Substitutions in a nanobody against a Bacteroidota carbohydrate-binding protein

The starting design was a nanobody modelled against a strand and nearby loops of a carbohydrate-binding protein from Bacteroidota. All structures and binding outcomes here were computed, not measured.

Target: MDFGKKGAAGFTARVGTTHNSDVTMDVRLDRLTGPVIATVKVPLTGGDDRWETVKAEVKEKTTGVHDLYFIFNGKAAKDVMFFDYWTFLENN

Starting design: QVQLVESGGGLVQAGDSLRVSCAGSGFTFRNYLMGWFRQAPGKEREFVASIFGRGRTYYADSVRGRFTISRDNAESMMYLQMNSLKPEDTAVYYCAASNVFSPSGRGAELYEYWGQGTQVTVSS

In silico complex, binder last:
């Protein structure tokens, strides 16, 4: 992912769970244990093919080219459905 | 228990095509990021291609335009169609699966589950 010189301000993704167990998703840089730049709460969407668009602010330090990792946390993290969609919004 | 089983490897001539397959069991296949990796003798395992549950794909530059990754979620199968094969494509090809995601799926450390590998040999 190339965040450019100005970096990103926001993050969106489509995610969901079938369980009500407070699942979150962290966006981490460069390694599985890398710095977290955004965190979203994963909504209870109630079905295997159901998800919602979620948003979070991106920390201001993120510029240039990085590898990204989407890490789900919580008891139901392995039941999460990640729809093949995510995006970053540029800083102004 | 999660299992990934590759098949379809073999010996072919340069310029030939070959399709390798991966059968997955013990997990909800459609929710996993799937990938193909390969390892030639004396080299590190390298990324070949990845495919998300809904079909978004990424390829290593060395195979782009020649290889096509695909999946059949109903049958819990992933495939790698390899066209215009070259001797440098000779390797053991590994199927991998992850419930941790990255946009490209290229890092081997991302993947928790691995198959046994299938040998692909391309002679000149």
């Amino acid at each position: 992912m190339d965040f450019g010189k100005k970096g990103a301000a926001g993050f969106t993704a489509r995610v969901g769970t079938t369980h009500n167990s407070d699942v979150t998703m962290d966006v981490r840089l460069d390694r599985l244990t890398g710095p977290v730049i955004a965190t979203v709460k994963v909504p209870l969407t109630g079905g295997d093919d159901r998800w919602e668009t979620v948003k979070a602010e991106v920390k201001e330090k993120t510029t240039g080219v990085h590898d990204l990792y989407f890490i789900f946390n919580g008891k139901a993290a392995k039941d999460v459905m990640f729809f093949d969609y995510w995006t970053f919004l540029e800083n102004n | 228990q999660v299992q990934l089983v590759e098949s379809g490897g073999g010996l072919v001539q340069a310029g030939d095509s070959l399709r390798v397959s991966c059968a997955g069991s013990g997990f909800t296949f459609r929710n996993y990021l799937m990938g193909w990796f390969r390892q030639a003798p004396g080299k590190e395992r390298e990324f070949v291609a990845s495919i998300f549950g809904r079909g978004r794909t990424y390829y290593a530059d060395s195979v782009r335009g020649r290889f096509t990754i695909s999946r059949d979620n109903a049958e819990s199968m992933m495939y790698l169609q390899m066209n215009s094969l070259k001797p440098e494509d000779t390797a053991v090809y590994y199927c991998a699966a992850s419930n941790v995601f990255s946009p490209s799926g290229r890092g081997a450390e991302l993947y928790e589950y691995w198959g046994q590998g299938t040998q692909v040999t391309v002679s000149s």

Numbering runs sequentially along each chain, not by an antibody scheme. CDR3 lay along the target's L68 to F72 strand, while CDR1 and CDR2 met its acidic D48 and D49 and its M81 to D84 loop. Below, substituted positions belong to the binder and their contact partners to the target. Each design was built on the running best, and its substitutions were dropped unless it took over.

The first design changed F to Y at position 52 and G to P at 53, in CDR2. F52 had rested on the target's F82 and D84, while G53 had no steady contact. Predicted binding improved, making this the running best. Y52 lay against F83 and W86, and P53 grazed F82 and F83. Aromatic packing or a stiffer loop may have helped.

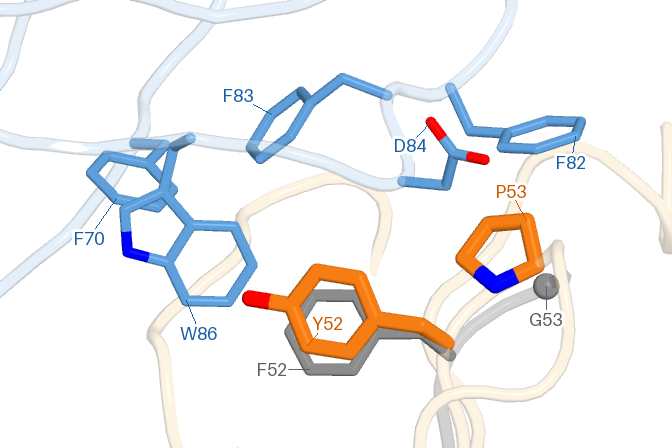
F to Y at 52 and G to P at 53, with old side chains gray, new ones orange, and target F82, F83, D84 and W86 blue. Throughout, dashed lines are the polar contacts of just the one model drawn; a bond that most other predictions lack is treated as absent in the text.

Next came Y to L at position 52 and S to N at 102, in CDR3. Y52 had packed against the target's F83 and W86, and S102 against Y69. The predicted consequence for the complex was a loss. N102 added a hydrogen bond to the L68 backbone, but L52 met only D84, so lost aromatic packing may have outweighed that bond.

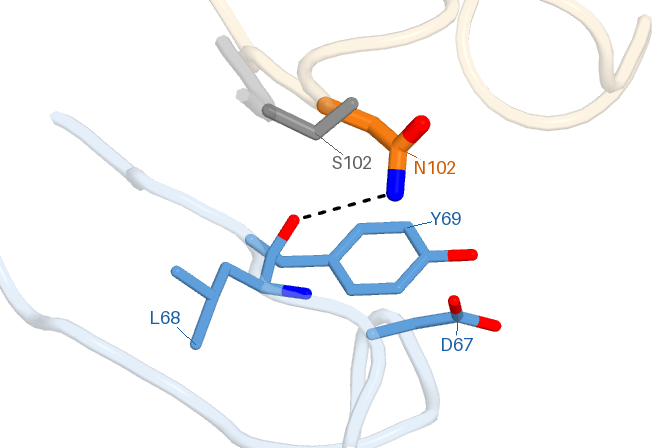
S to N at 102, near target D67, L68 and Y69.

Another design combined P to R at position 53, Y to N at 58 and G to N at 107. P53 had grazed the target's F82 and F83, Y58 had brushed W86, and G107 had no steady partner. The set was expected to weaken the complex greatly. No reliable binding arrangement emerged, so contacts could not explain why.

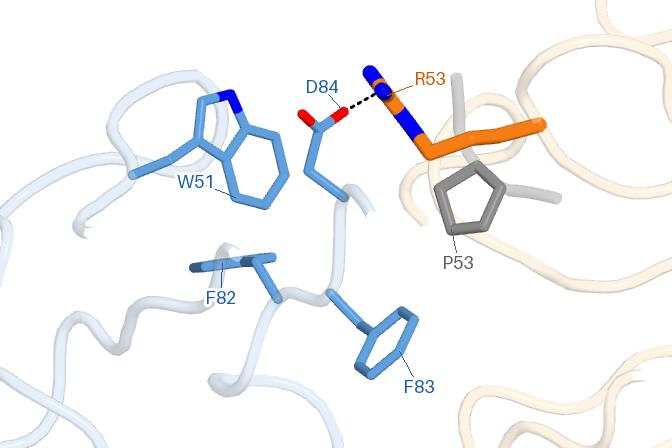
P to R at 53, near target W51, F82, F83 and D84.

Y to W at position 52 was paired with F to W at 101. Y52 had touched the target's F83 and W86, while F101 had hydrogen bonded to F70, backbone to backbone, and packed among F70, F72 and F83. This form performed worse than the running best in prediction. Both tryptophans kept those contacts and W52 added F70, but the binder's N31 lost M81. The larger rings may have shifted the fit.

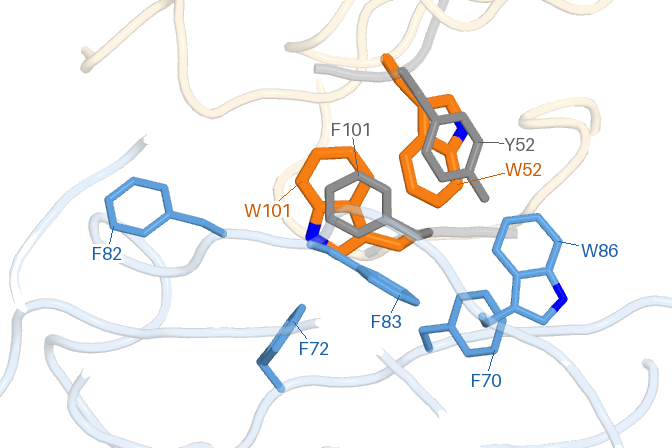
F to W at 101 and Y to W at 52, among target F70, F72, F83 and W86.

Then came N to A at position 31, R to K at 56 and P to L at 103. N31 had contacted the target's M81 and F82, R56 had touched W86, and P103 had nestled against L68, F70 and W86. Predicted binding came out far weaker. With all three CDRs altered and no dependable placement, no single cause stood out.

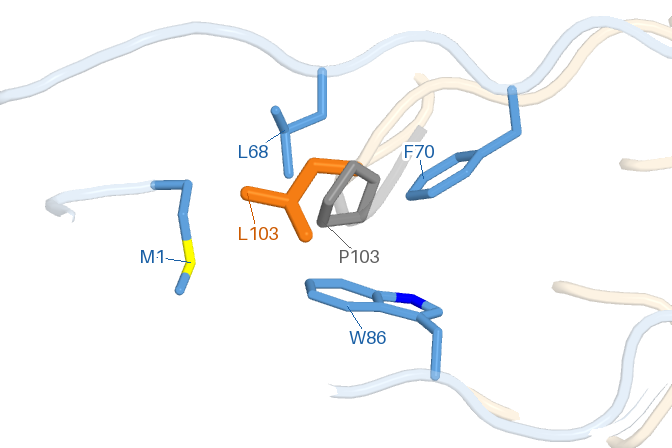
P to L at 103, near target L68, F70 and W86.

P to R at position 53 and G to N at 107 were then tried with Y58 retained. P53 had only skimmed the target's F82 and F83, and G107 had lacked a stable contact. The pair was a large predicted gain and became the running best. R53 formed salt bridges with D48 and D49, packed against M81 and F83, and made a backbone hydrogen bond with D84. N107 hydrogen bonded to Y69. Arginine plausibly suited this patch by reaching past hydrophobic side chains to acidic ones, though the credit is shared. The comparison also singled out Y to N at 58 as the earlier liability, despite that tyrosine's light contact.

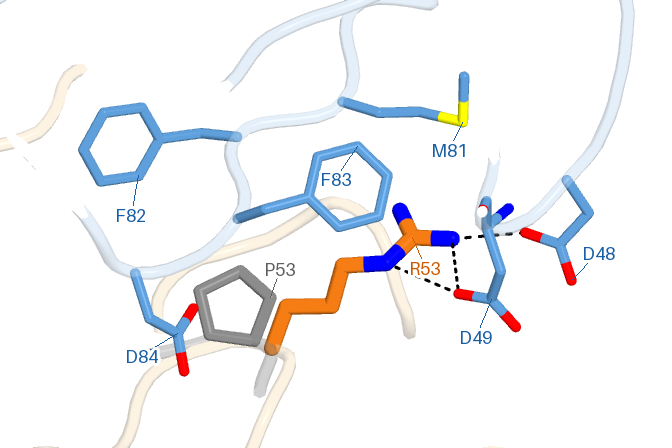
P to R at 53, among target D48, D49, M81, F83 and D84.

The following design changed R to H at position 53 and R to S at 56. R53 had bridged to the target's D48 and D49, and R56 had contacted D84 and W86. Predicted binding suffered badly. The model found no convincing complex, perhaps because two long, positive side chains had left an acidic surface.

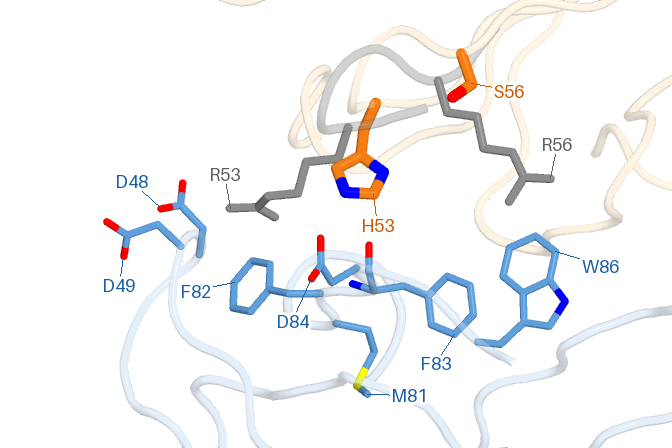
R to H at 53 and R to S at 56, near target D48, D49, D84 and W86.

Y to R at position 52 came with P to W at 103. In the running best, Y52 had rested on the target's F82 and D84, and P103 on L68 and W86. The computed result was a large loss. The binder's placement became uncertain. Tryptophan may have crowded the proline's site, or arginine may have packed poorly.

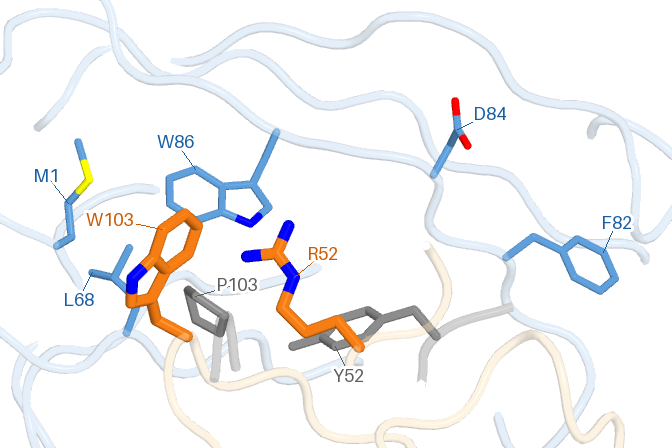
P to W at 103 and Y to R at 52, near target L68, F82, D84 and W86.

Next were F to Y at position 101 and S to K at 102. F101 had sat among the target's F70, F72 and F82, and S102 against Y69. These were expected to weaken the complex sharply. No trustworthy arrangement resulted. Burying a hydroxyl among phenylalanines could be costly, as could fitting lysine beside the strand.

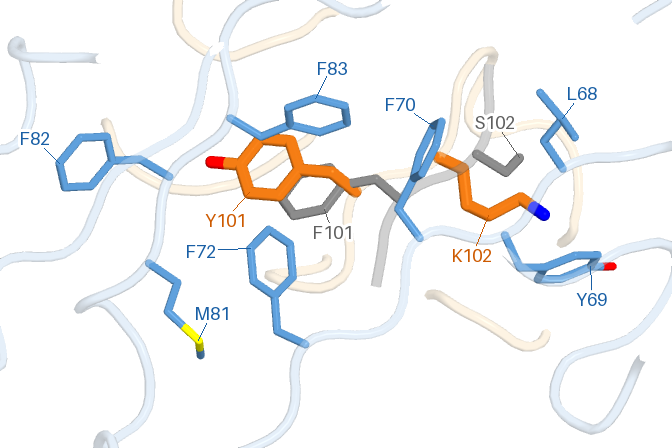
F to Y at 101 and S to K at 102, near target Y69, F70, F72 and F82.

Another design took R to V at position 30, Y to P at 32 and L to Q at 110. R30 had formed a salt bridge with the target's D48, Y32 had brushed K78, and L110 had leaned on Y69. It performed far worse than the running best in prediction. Its position was unresolved, leaving the lost charge, a proline-distorted CDR1 and weaker packing all as possible causes.

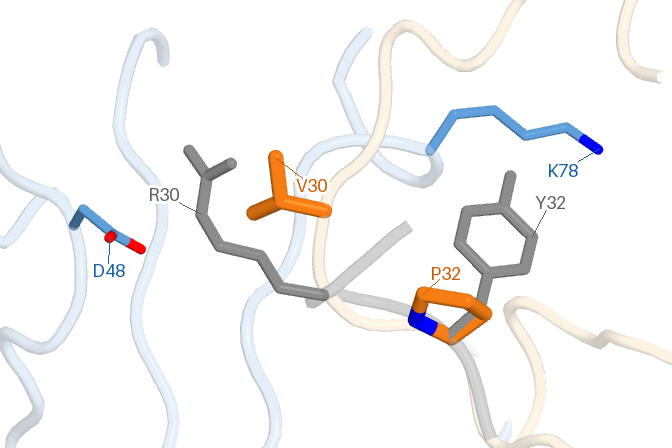
R to V at 30 and Y to P at 32, overlaid on the earlier design's pose near target D48 and K78.

R to G at position 53 was combined with N to G at 99 and N to S at 107. Besides R53's salt bridges, N99 had hydrogen bonded to the target's A77 backbone and N107 to Y69. Binding was predicted to be much weaker. No clear docking emerged. Smaller side chains probably forfeited polar contacts, and the glycines may have loosened the loops.

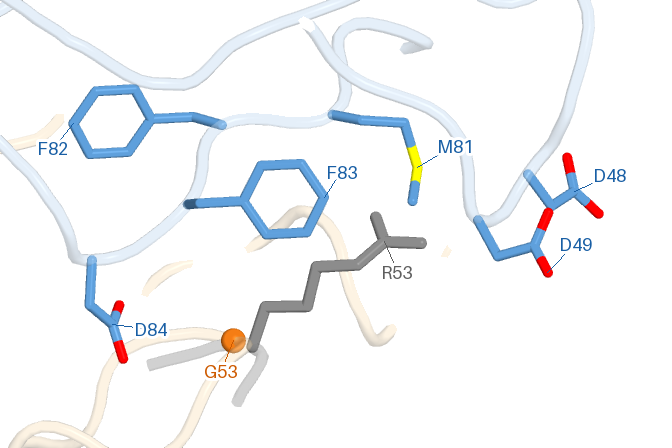
R to G at 53, near target D48, D49, M81 and F83.

Then came R to I at position 53 and R to H at 56, replacing the arginines that met the target's D48, D49 and D84. This was a large predicted loss, without a reliable complex. Isoleucine could offer packing but no salt bridge, and histidine is mostly neutral, so missing charge was again a plausible cause.

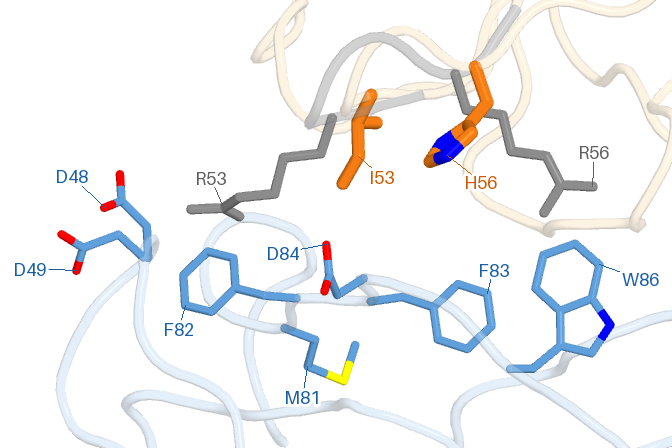
R to I at 53 and R to H at 56, near target D48, D49 and D84.

The next pair was R to Y at position 54 and G to M at 55. Both old residues had made backbone hydrogen bonds with the target's D84, and R54 had also packed against F83, though near the like-charged R14. Predicted binding suffered greatly. Neither replacement held a steady contact, and the binder's R53 lost its packing on M81 and F83. The CDR2 turn may have needed glycine's flexibility or arginine's reach.

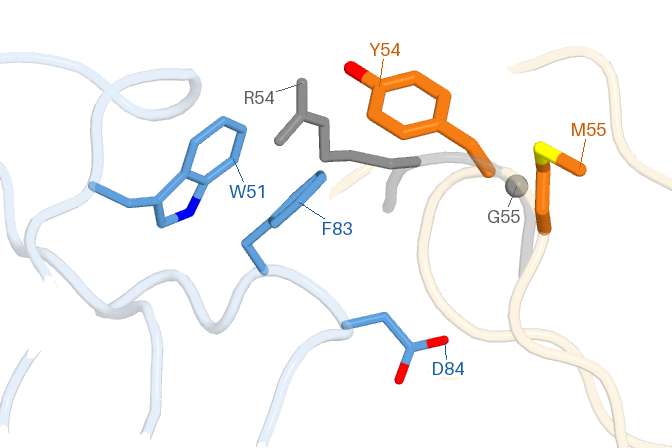
R to Y at 54 and G to M at 55, near target W51, F83 and D84.

Another design changed R to P at position 53, N to D at 99 and P to I at 103. The old residues had contacted the target's acidic pair, its A77 backbone, and its L68 and W86, respectively. The modelled consequence was a large loss. I103 gained a backbone hydrogen bond with L68 and packing on F70, but P53 and D99 made only glancing contacts. The vanished salt bridges and A77 bond probably mattered more.

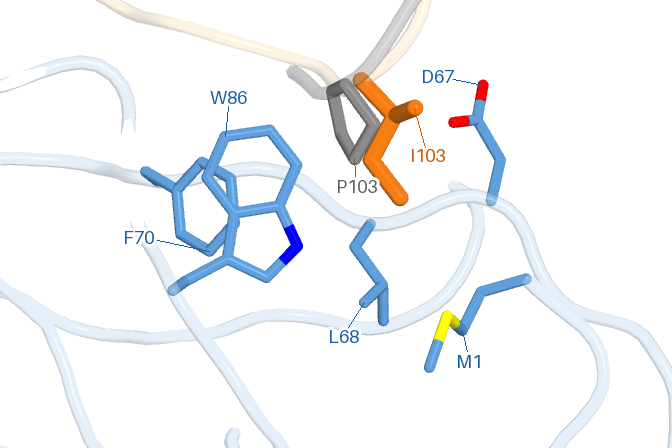
P to I at 103, near target L68, F70 and W86.

R to F at position 53 was tried with S to M at 102 and L to N at 110. R53 had paired with the target's D48 and D49, while S102 and L110 had both touched Y69. The set was expected to weaken the complex severely. No credible placement was found, possibly because both the acidic patch and the Y69 packing were disturbed.

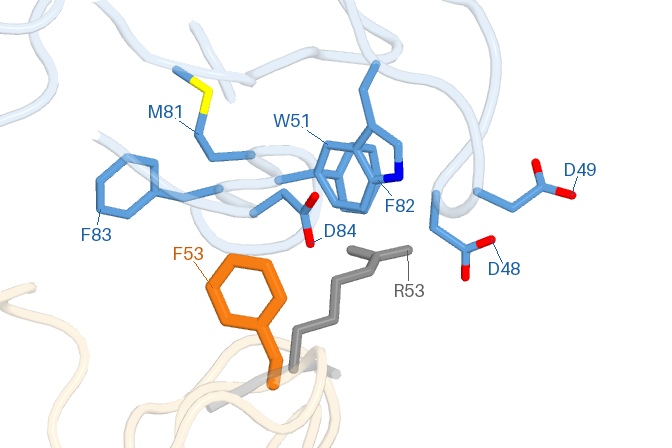
R to F at 53, near target D48, D49, M81 and F83.

Within CDR3 came S to T at position 104, A to P at 108 and L to M at 110. Only L110 had held a steady contact, with the target's Y69. This form performed better than the running best in prediction and replaced it. M110 stayed on Y69, while T104 and P108 had no steady partners. The binder's N107 gained packing on Y69, and its R56 a salt bridge with D84. Proline may have steadied the loop, or methionine fitted the ring better.

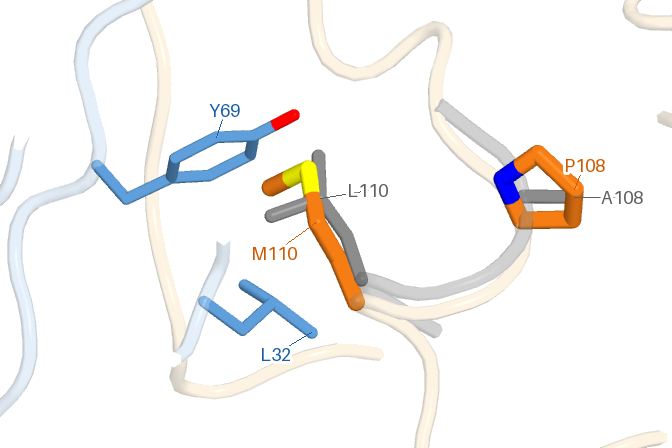
L to M at 110 and A to P at 108, near target L32 and Y69.

That design was the overall best, predicted to bind far better than the start, with a confidently modelled interface. It carried the new Y52, R53, T104, N107, P108 and M110.

Final design: QVQLVESGGGLVQAGDSLRVSCAGSGFTFRNYLMGWFRQAPGKEREFVASIYRRGRTYYADSVRGRFTISRDNAESMMYLQMNSLKPEDTAVYYCAASNVFSPTGRNPEMYEYWGQGTQVTVSS

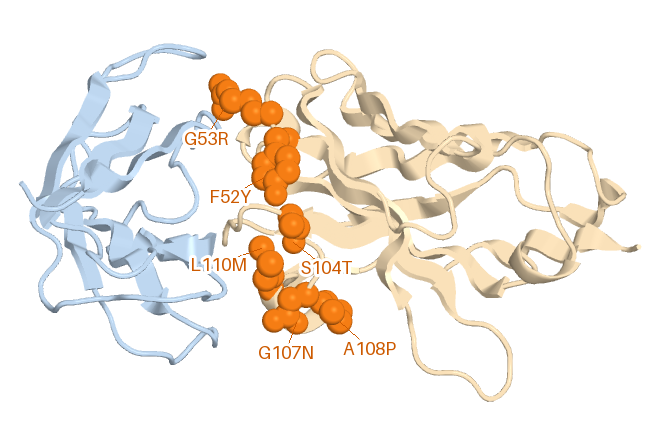
The whole final complex, target pale blue and binder pale orange, with side chains that differ from the start as orange spheres.

For this target, the predictions favor arginines at binder positions 30, 53, 54 and 56, facing the target's D48, D49 and D84, supported by Y52, G55 and Y58. Along the target's strand, they favor the binder's F101 among F70, F72 and F82, its compact P103 against L68 and W86, and its S102, N107 and M110 around Y69. The binder's E112 and Y113 supplied polar partners for the target's K78. The predictions argue against removing CDR2's positive charge, putting asparagine at 58, or enlarging 101 to 103, even where that adds a hydrogen bond. Since substitutions came in groups, most single-position preferences remain inferences.